# Redesigning a minibinder for a Bacteroidaceae DUF4252 domain-containing protein

The target is a DUF4252 domain-containing protein from Bacteroidaceae.

Target sequence: MKKFIRTLLCCLLLLFSTGMYAQKGLQIASVFQKYGNQKGATYVELSKMLSKNWDITHYQSLKLAKAEKALPEIYRCLEADREHAKKIKEVVTDGQIQSGYYQLPPLQNKTNRFILFRLGKKGEATLIYIEGEIDSDDLVTLIFSKD

Starting binder: MKKYSELSDEEFKEIWDASDEFQKKMVKLAIAYAAEEGPDAEISIRIRTDDIDVQLGAEDLIEIANQ

Structure prediction before any mutation:
Amino acid sequence: MKKFIRTLLCCLLLLFSTGMYAQKGLQIASVFQKYGNQKGATYVELSKMLSKNWDITHYQSLKLAKAEKALPEIYRCLEADREHAKKIKEVVTDGQIQSGYYQLPPLQNKTNRFILFRLGKKGEATLIYIEGEIDSDDLVTLIFSKD
Amino acid sequence: MKKYSELSDEEFKEIWDASDEFQKKMVKLAIAYAAEEGPDAEISIRIRTDDIDVQLGAEDLIEIANQ
Repeated sequence: MKKFIRTLLCCLLLLFSTGMYAQKGLQIASVFQKYGNQKGATYVELSKMLSKNWDITHYQSLKLAKAEKALPEIYRCLEADREHAKKIKEVVTDGQIQSGYYQLPPLQNKTNRFILFRLGKKGEATLIYIEGEIDSDDLVTLIFSKD
Repeated sequence: MKKYSELSDEEFKEIWDASDEFQKKMVKLAIAYAAEEGPDAEISIRIRTDDIDVQLGAEDLIEIANQ
């Protein structure tokens, strides 16, 4: 009995380790790479902003004016990347994500990571990836403030 | 890839009109940041559309802020 418990504990520890490594590479990176150069895409990338109160160390965003062909791949990548994420906000209609704001597990240096997604009414879609020493409330203030 | 000095007013309008609301917010934040930090800030923004691929540094963003 004790030998089986030790074996189970070792397996559980390995599962935790593999879970952490599975989150290092993001599937949405392929979306930015594949669709970032296509017609009807608007791609914005920002290197870093080191403010007194927060840091953004990397920002990528992609708007597709006509997202229909890309949506199956976007959703597949988003579902994989958000598996262990905190859902800050999500809107789902008929089983399909209409918008989402997710905080991913941090990098080993405690850099926070976020994914934002939104479908538009005219078939557009926007996907955003943000890294930084910024919490979710400060990010909401920076991005969603009406001023 | 173009430099900021090579963009026309019409190309700027094209970028802005093509951009999502969140993308516009990030560009505005970067402009304000560069204006506060000065020309030595290590900030770079790349914007790519169908016809335009431009990179903006701190000096470019400060110039925009002063217009």

Every structure here, and every gain, loss or tie in binding, is a computational estimate rather than a measurement.

1. S19→A + M26→R. In the starting binder, our first baseline, loop residue S19 grazes the target's T42 and K63, while M26 in helix 2 rests against its L46 and Y59. The predicted effect on binding is a reduction. R26 keeps Y59 and reaches L142 and I143 but leaves L46, and the binder's D20 loses its salt bridge to target R118. A charge may sit poorly among these hydrophobic side chains, though S19→A could share the blame.

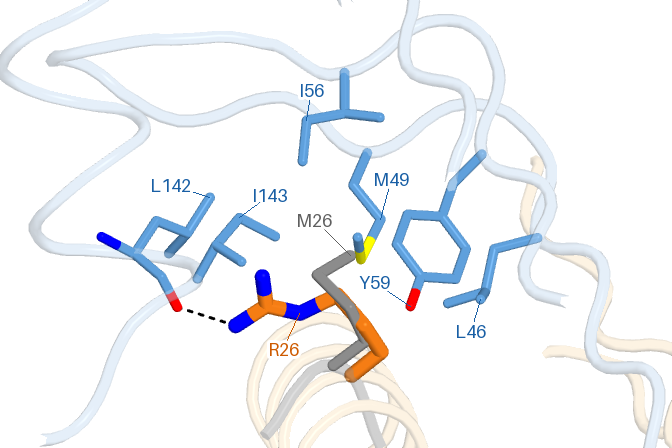
M26→R, with the old side chain in gray, the new one in orange, and target residues including L46, Y59, L142 and I143 in blue. In every panel, a dashed line is a polar contact in that particular model; the description keeps to bonds found in a majority of the models.

2. D17→W + F22→G + I43→W. The binder's D17 brushes target K63, F22 in helix 2 nestles against R118, I128, I143 and F144, and loop residue I43 meets M49. The predicted binding outlook is strongly negative. The binder settles in a different position, G22 retains only faint contacts, and the tryptophans find target R118, K121, L46 and K48. Removing one large side chain while adding two elsewhere probably spoils the fit, but no single replacement can be blamed.

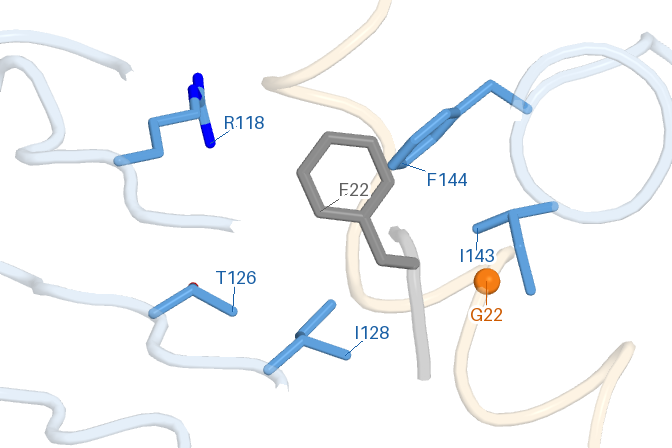
F22→G near target R118, I128, I143 and F144.

3. E42→R. This binder loop glutamate forms a salt bridge with the target's K48. In summary, the model sees a neutral change. R42 only skims S47 and K48, so the bridge seems to be worth little, as is common for charge pairs exposed to water. The baseline keeps E42.

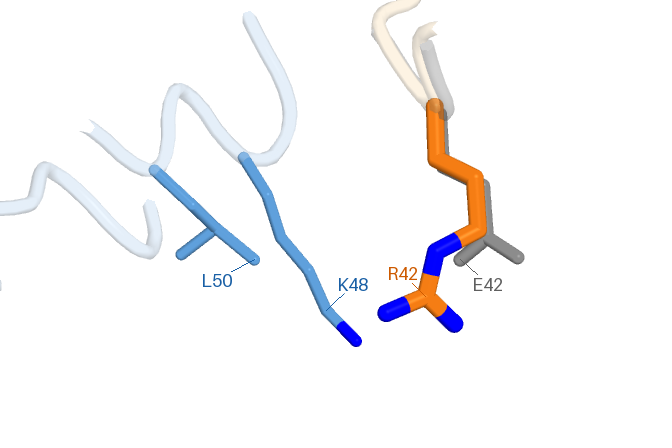
E42→R beside target K48 and L50.

4. Q23→E + I47→L + R48→I. The binder's Q23, in helix 2, hydrogen-bonds to target S61 and the T42 backbone. On the binder's first strand, I47 touches target V44, and R48 hydrogen-bonds to G36, N37 and Y43. Set against the baseline, this variant's predicted binding is inferior. L47 still meets V44, but E23 loses the T42 bond and I48 keeps only its backbone bond to Y43. Neither new side chain can normally donate a hydrogen bond, which may explain the decline.

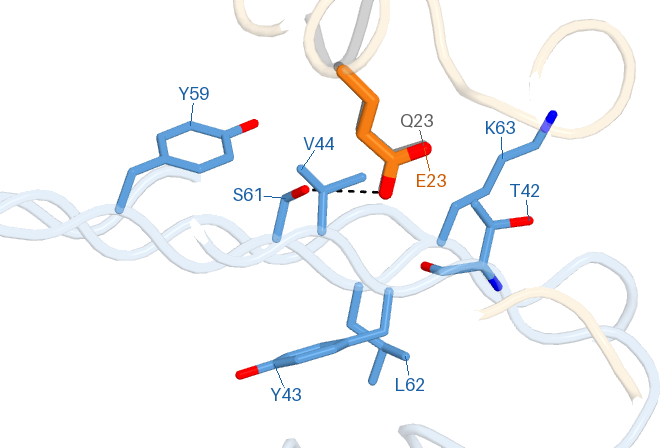
Q23→E near target T42, V44 and S61.

5. A18→F + L29→S + Y33→D. The backbone of the binder's A18, in helix 1, bonds to target T42 and K63. In helix 2, L29 lies against target M49 and L142, and Y33 against M49 and L50. The computed effect is a large reduction in binding. The binder repositions, with F18 now at target I143 and both S29 and D33 bonding to S51. Stripping the nonpolar cover from M49 is a plausible cause, as is crowding by F18.

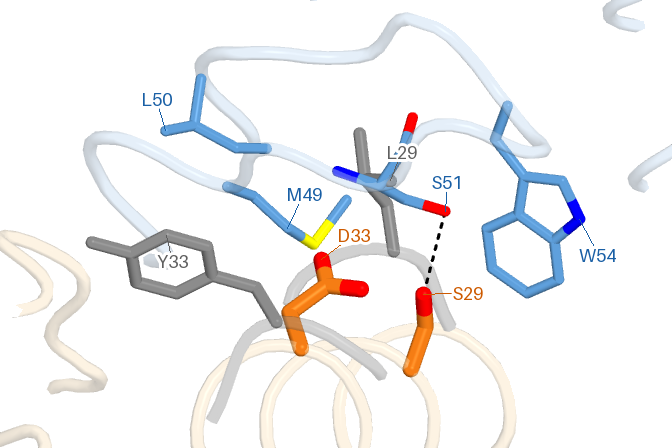
Y33→D and L29→S near target M49, L50, S51 and W54, with the old binder overlaid on the new pose.

6. A18→S + I45→L. The binder's A18 holds target T42 and K63 through its backbone, and strand residue I45 leans on target L46. The modelled outlook is positive, and this variant becomes the baseline. S18 adds a side-chain hydrogen bond to T42, L45 stays on L46, and the binder's I43 now reaches L46 too, although its S44 loses one bond to target S47. The extra bond or a snugger fit around L46 could be responsible.

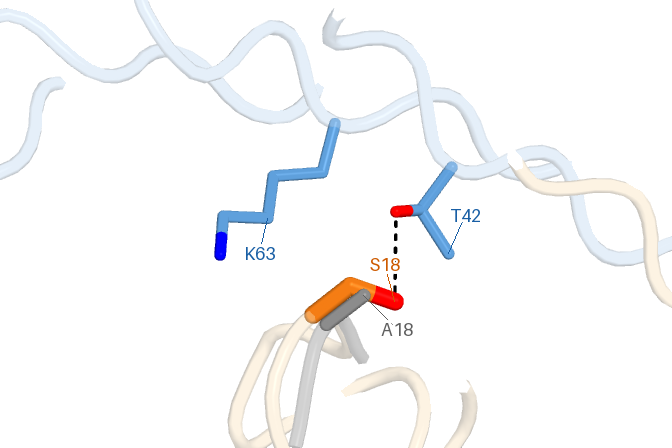
A18→S beside target T42 and K63.

7. Y33→K. The binder's tyrosine covers target M49 and L50 and bonds to the L50 backbone. The prediction comes out as an improvement, so K33 joins the baseline. Lysine keeps that bond and lies along M49 and S51, while the binder's A30 gains contact with target L46 and its D20 loses the R118 bridge. Lysine's long hydrocarbon stem can apparently stand in for the ring, but the contacts do not clearly explain the gain.

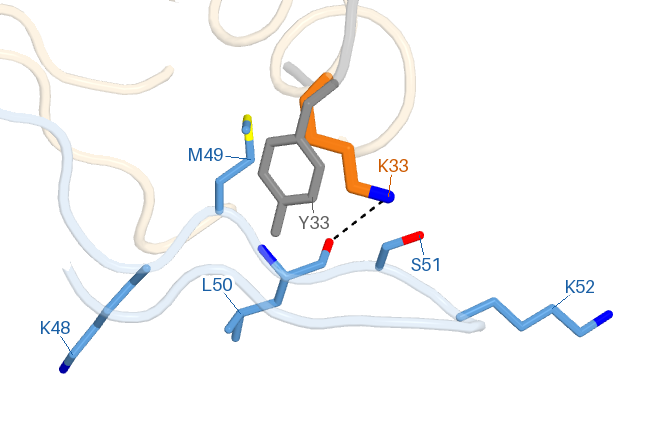
Y33→K near target M49, L50 and S51.

8. K28→R + I43→V. The binder's K28, in helix 2, forms a salt bridge with target D147, and I43 sits against L46 and M49. Compared with the baseline, this variant is predicted to bind far more weakly. R28 preserves the bridge, whereas V43 makes only glancing contact with L46, S47 and K48. The shorter side chain is the visible suspect, but this pair alone cannot settle the matter.

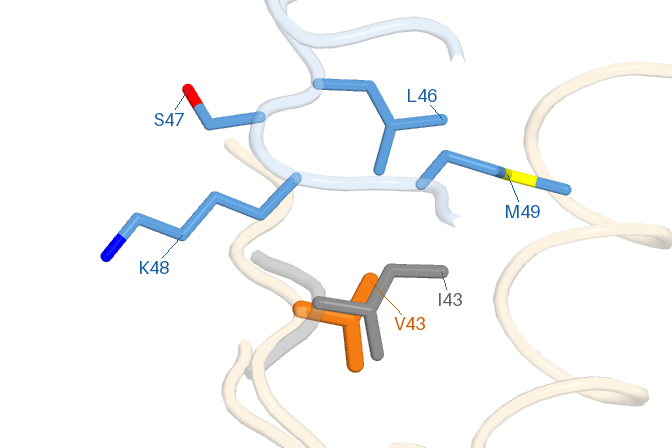
I43→V near target L46, S47, K48 and M49.

9. I43→V. Here the binder's isoleucine, which contacts target L46 and M49, is the only residue replaced. The expected effect on binding is a reduction. Valine is one carbon shorter and scarcely reaches either residue, suggesting that this hydrophobic patch needs the extra length. The loss is smaller than in variant 8, so K28→R may have added a cost that its contacts do not reveal.

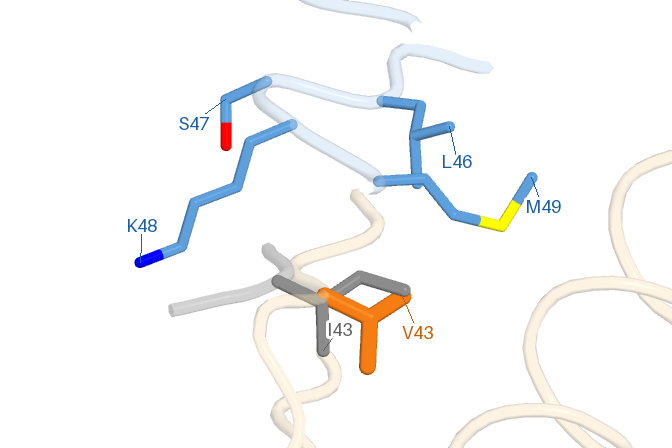
I43→V on its own, beside target L46, K48 and M49.

10. D20→N + F22→H + D50→G. The binder's loop residue D20 touches target K63 and bonds to T126, and F22 lies among R118, I128, I143 and F144. In another binder loop, D50 meets target K39 and bonds to the G40 backbone. The binding forecast is positive, and all three replacements enter the baseline. N20 keeps the T126 bond, H22 stays against I128 and I143 while bonding to Y59, and G50 merely grazes A41. Histidine's mix of flat ring and polar nitrogens may suit this spot, but its share of the gain is unknown.

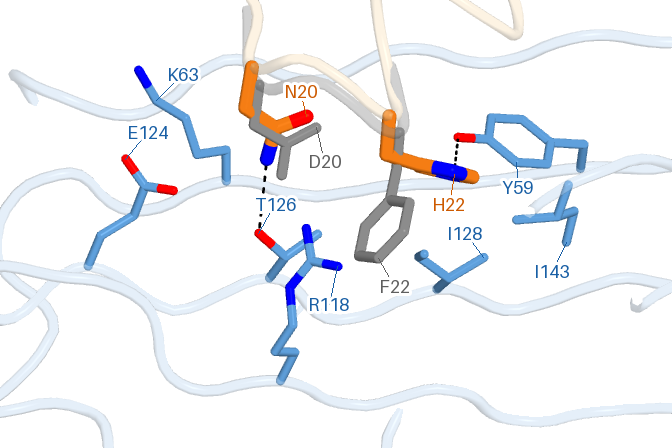
F22→H and D20→N among target Y59, K63, T126, I128 and I143.

11. S18→A + H22→D + R48→K. The binder's S18 bonds to target T42 and K63, H22 contacts Y59, I128 and I143, and R48 bonds to N37 and Y43. Taken together, these are predicted to be a neutral change, and the baseline stays. A18 gives up only the hydroxyl bond, K48 reproduces arginine's contacts, and D22 trades the ring's contacts for a salt bridge with target R118. Position 22 seems able to serve in more than one way, unless the replacements are offsetting each other.

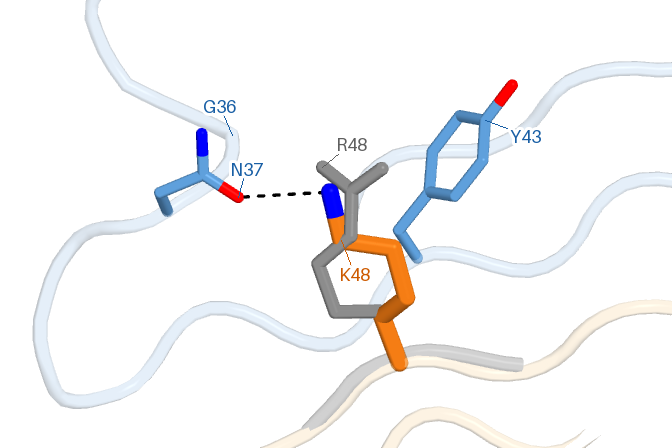
R48→K beside target G36, N37 and Y43.

12. K25→G + E42→M + G50→P. The binder's K25, in helix 2, bonds to the backbone of target I143 and S145, E42 pairs with K48, and G50 brushes A41. In the model, this variant's binding is indistinguishable from that of the baseline, which is retained. G25 has no lasting contact, M42 touches K48 without a charge pair, and P50 skims the target around K39. The binder's T49 also lets go of target T42. These lost polar contacts appear dispensable, at least in this combination.

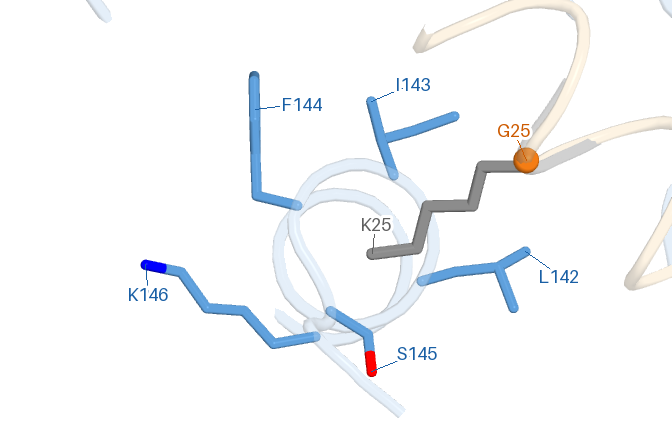
K25→G near target I143, F144 and S145.

13. L45→H. This binder strand leucine rests on the target's L46. The predicted effect is a large drop in binding. H45 still reaches L46, but the binder's I43 loses that contact and its R48 no longer lies against target Y43. A rigid, polar ring probably fits badly where isoleucine and leucine both work, unsettling neighbors along the strand.

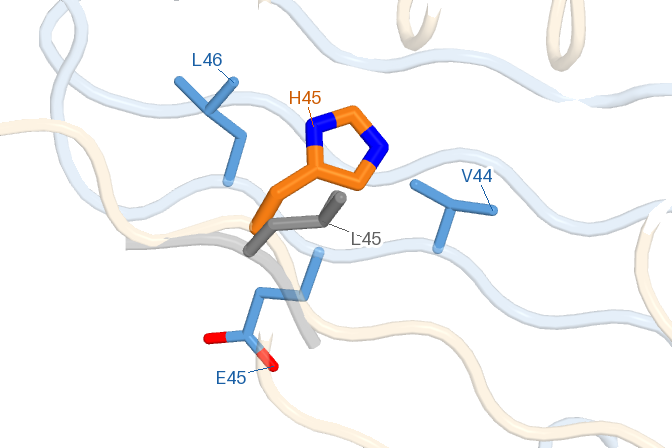
L45→H beside target V44, E45 and L46.

14. Q23→D + E37→V. The binder's Q23 touches target V44 and bonds to S61 and the T42 backbone, while its E37, in helix 2, only brushes L50. The computed outlook is negative. V37 makes no consistent contact, and D23 bonds to Y59 and S61 but not T42. The binder's S18 also loses its bonds to target T42 and K63, despite new bonds forming nearby. Both acidic replacements at position 23 lose the T42 bond, hinting that glutamine's amide matters, though neither is tested alone.

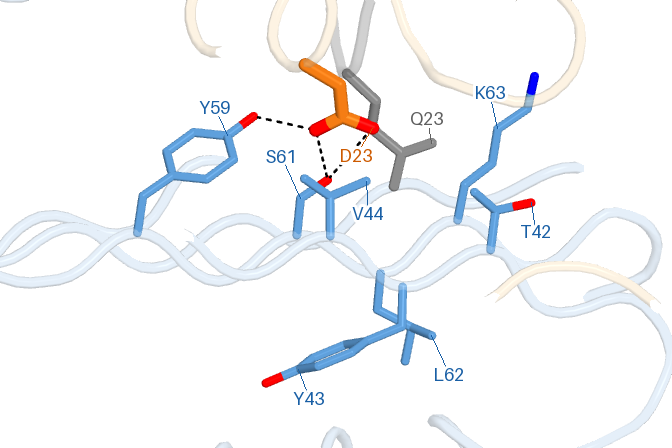
Q23→D near target T42, V44, Y59 and S61.

15. K33→Y + R48→K. In the current baseline, the binder's K33 lies against target M49 and W54, and R48 bonds to N37 and Y43. The predicted result is a neutral change, so neither replacement is kept. Y33 resumes its contacts with M49 and L50, and K48 again matches arginine. Both positions seem to accept either residue here, despite lysine's advantage at position 33 in variant 7.

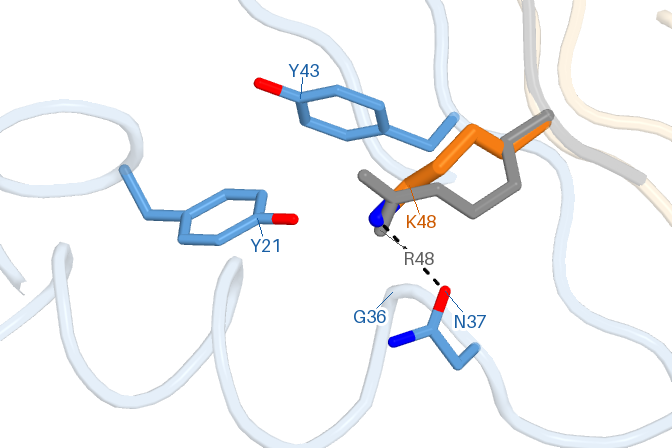
R48→K near target Y21, G36, N37 and Y43.

16. S18→A + K33→Y. The binder's S18 bonds to target T42 and K63, and K33 contacts M49 and W54. Predicted binding is on a par with the baseline, which stands. A18 keeps the backbone bonds, Y33 covers M49 and L50, and the binder's H22 and M26 pick up target F144 and I143, respectively. Two earlier replacements are undone at no evident cost, so their value may depend on the surrounding sequence.

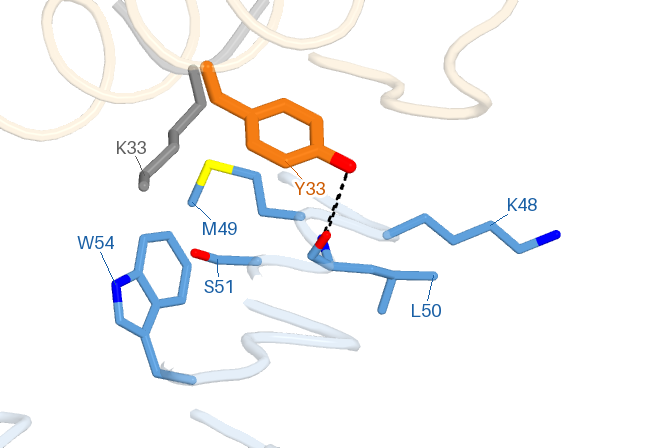
K33→Y near target M49, L50 and W54.

17. H22→W. The binder's histidine bonds to target Y59 and lies against I128 and I143. The modelled effect on binding is neutral, and H22 stays. W22 spreads across L116, R118, T126, I128 and F144 but gives up Y59 and I143. The broader contact may simply balance what is lost.

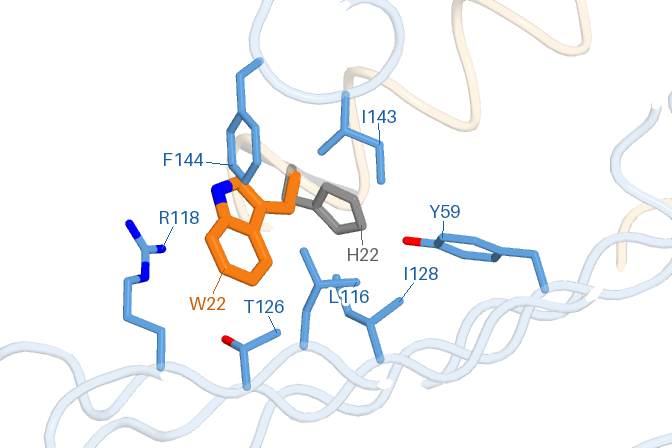
H22→W among target Y59, L116, R118, I128 and F144.

The best design overall is variant 10, which carries A18→S + D20→N + F22→H + Y33→K + I45→L + D50→G. It is predicted to bind far better than the starting binder, and its interface is modelled with confidence.

Final binder: MKKYSELSDEEFKEIWDSSNEHQKKMVKLAIAKAAEEGPDAEISLRIRTGDIDVQLGAEDLIEIANQ

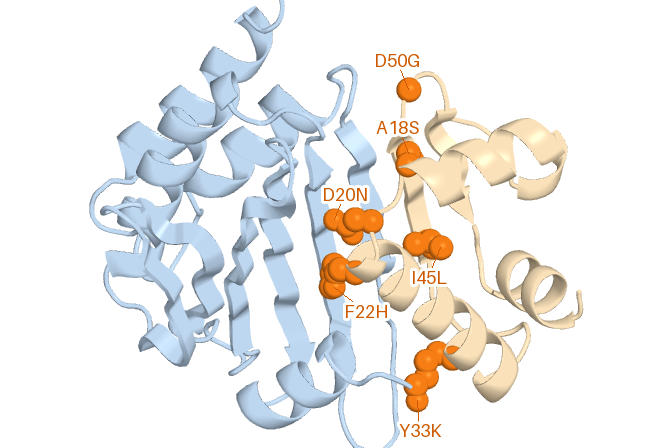
The final complex, with the target in pale blue, the binder in pale orange, and side chains that differ from the start as orange spheres.

So what does this target want? The predictions favor a binder whose residues 44, 46 and 48 pair, backbone to backbone, with the target's S47, E45 and Y43, while aliphatic side chains cover V44, L46 and M49. The clearest preferences are isoleucine over valine at binder position 43, and leucine or isoleucine at 45, where histidine is costly. The best design also keeps I47 against target V44.

On the binder's second helix, the predictions favor keeping M26 and L29 nonpolar and placing lysine or tyrosine at 33, over target M49. They also lean toward hydrogen-bond donors at two binder sites: glutamine at 23 for target T42, and arginine or lysine at 48 for target N37. A small residue at 18, serine or alanine, preserves the backbone bonds to target T42 and K63. Much of this evidence comes from combined replacements, so it is less certain.

Binder position 22 appears adaptable, accepting phenylalanine, histidine, tryptophan or, in one combination, aspartate, while 25, 42 and 50 look tolerant too. The predictions argue against shortening or adding polarity to the binder's hydrophobic contacts around target L46 and M49. With less certainty, they also disfavor glycine at binder position 22, acids at 23, arginine at 28 and bulky rings at 18 or 43.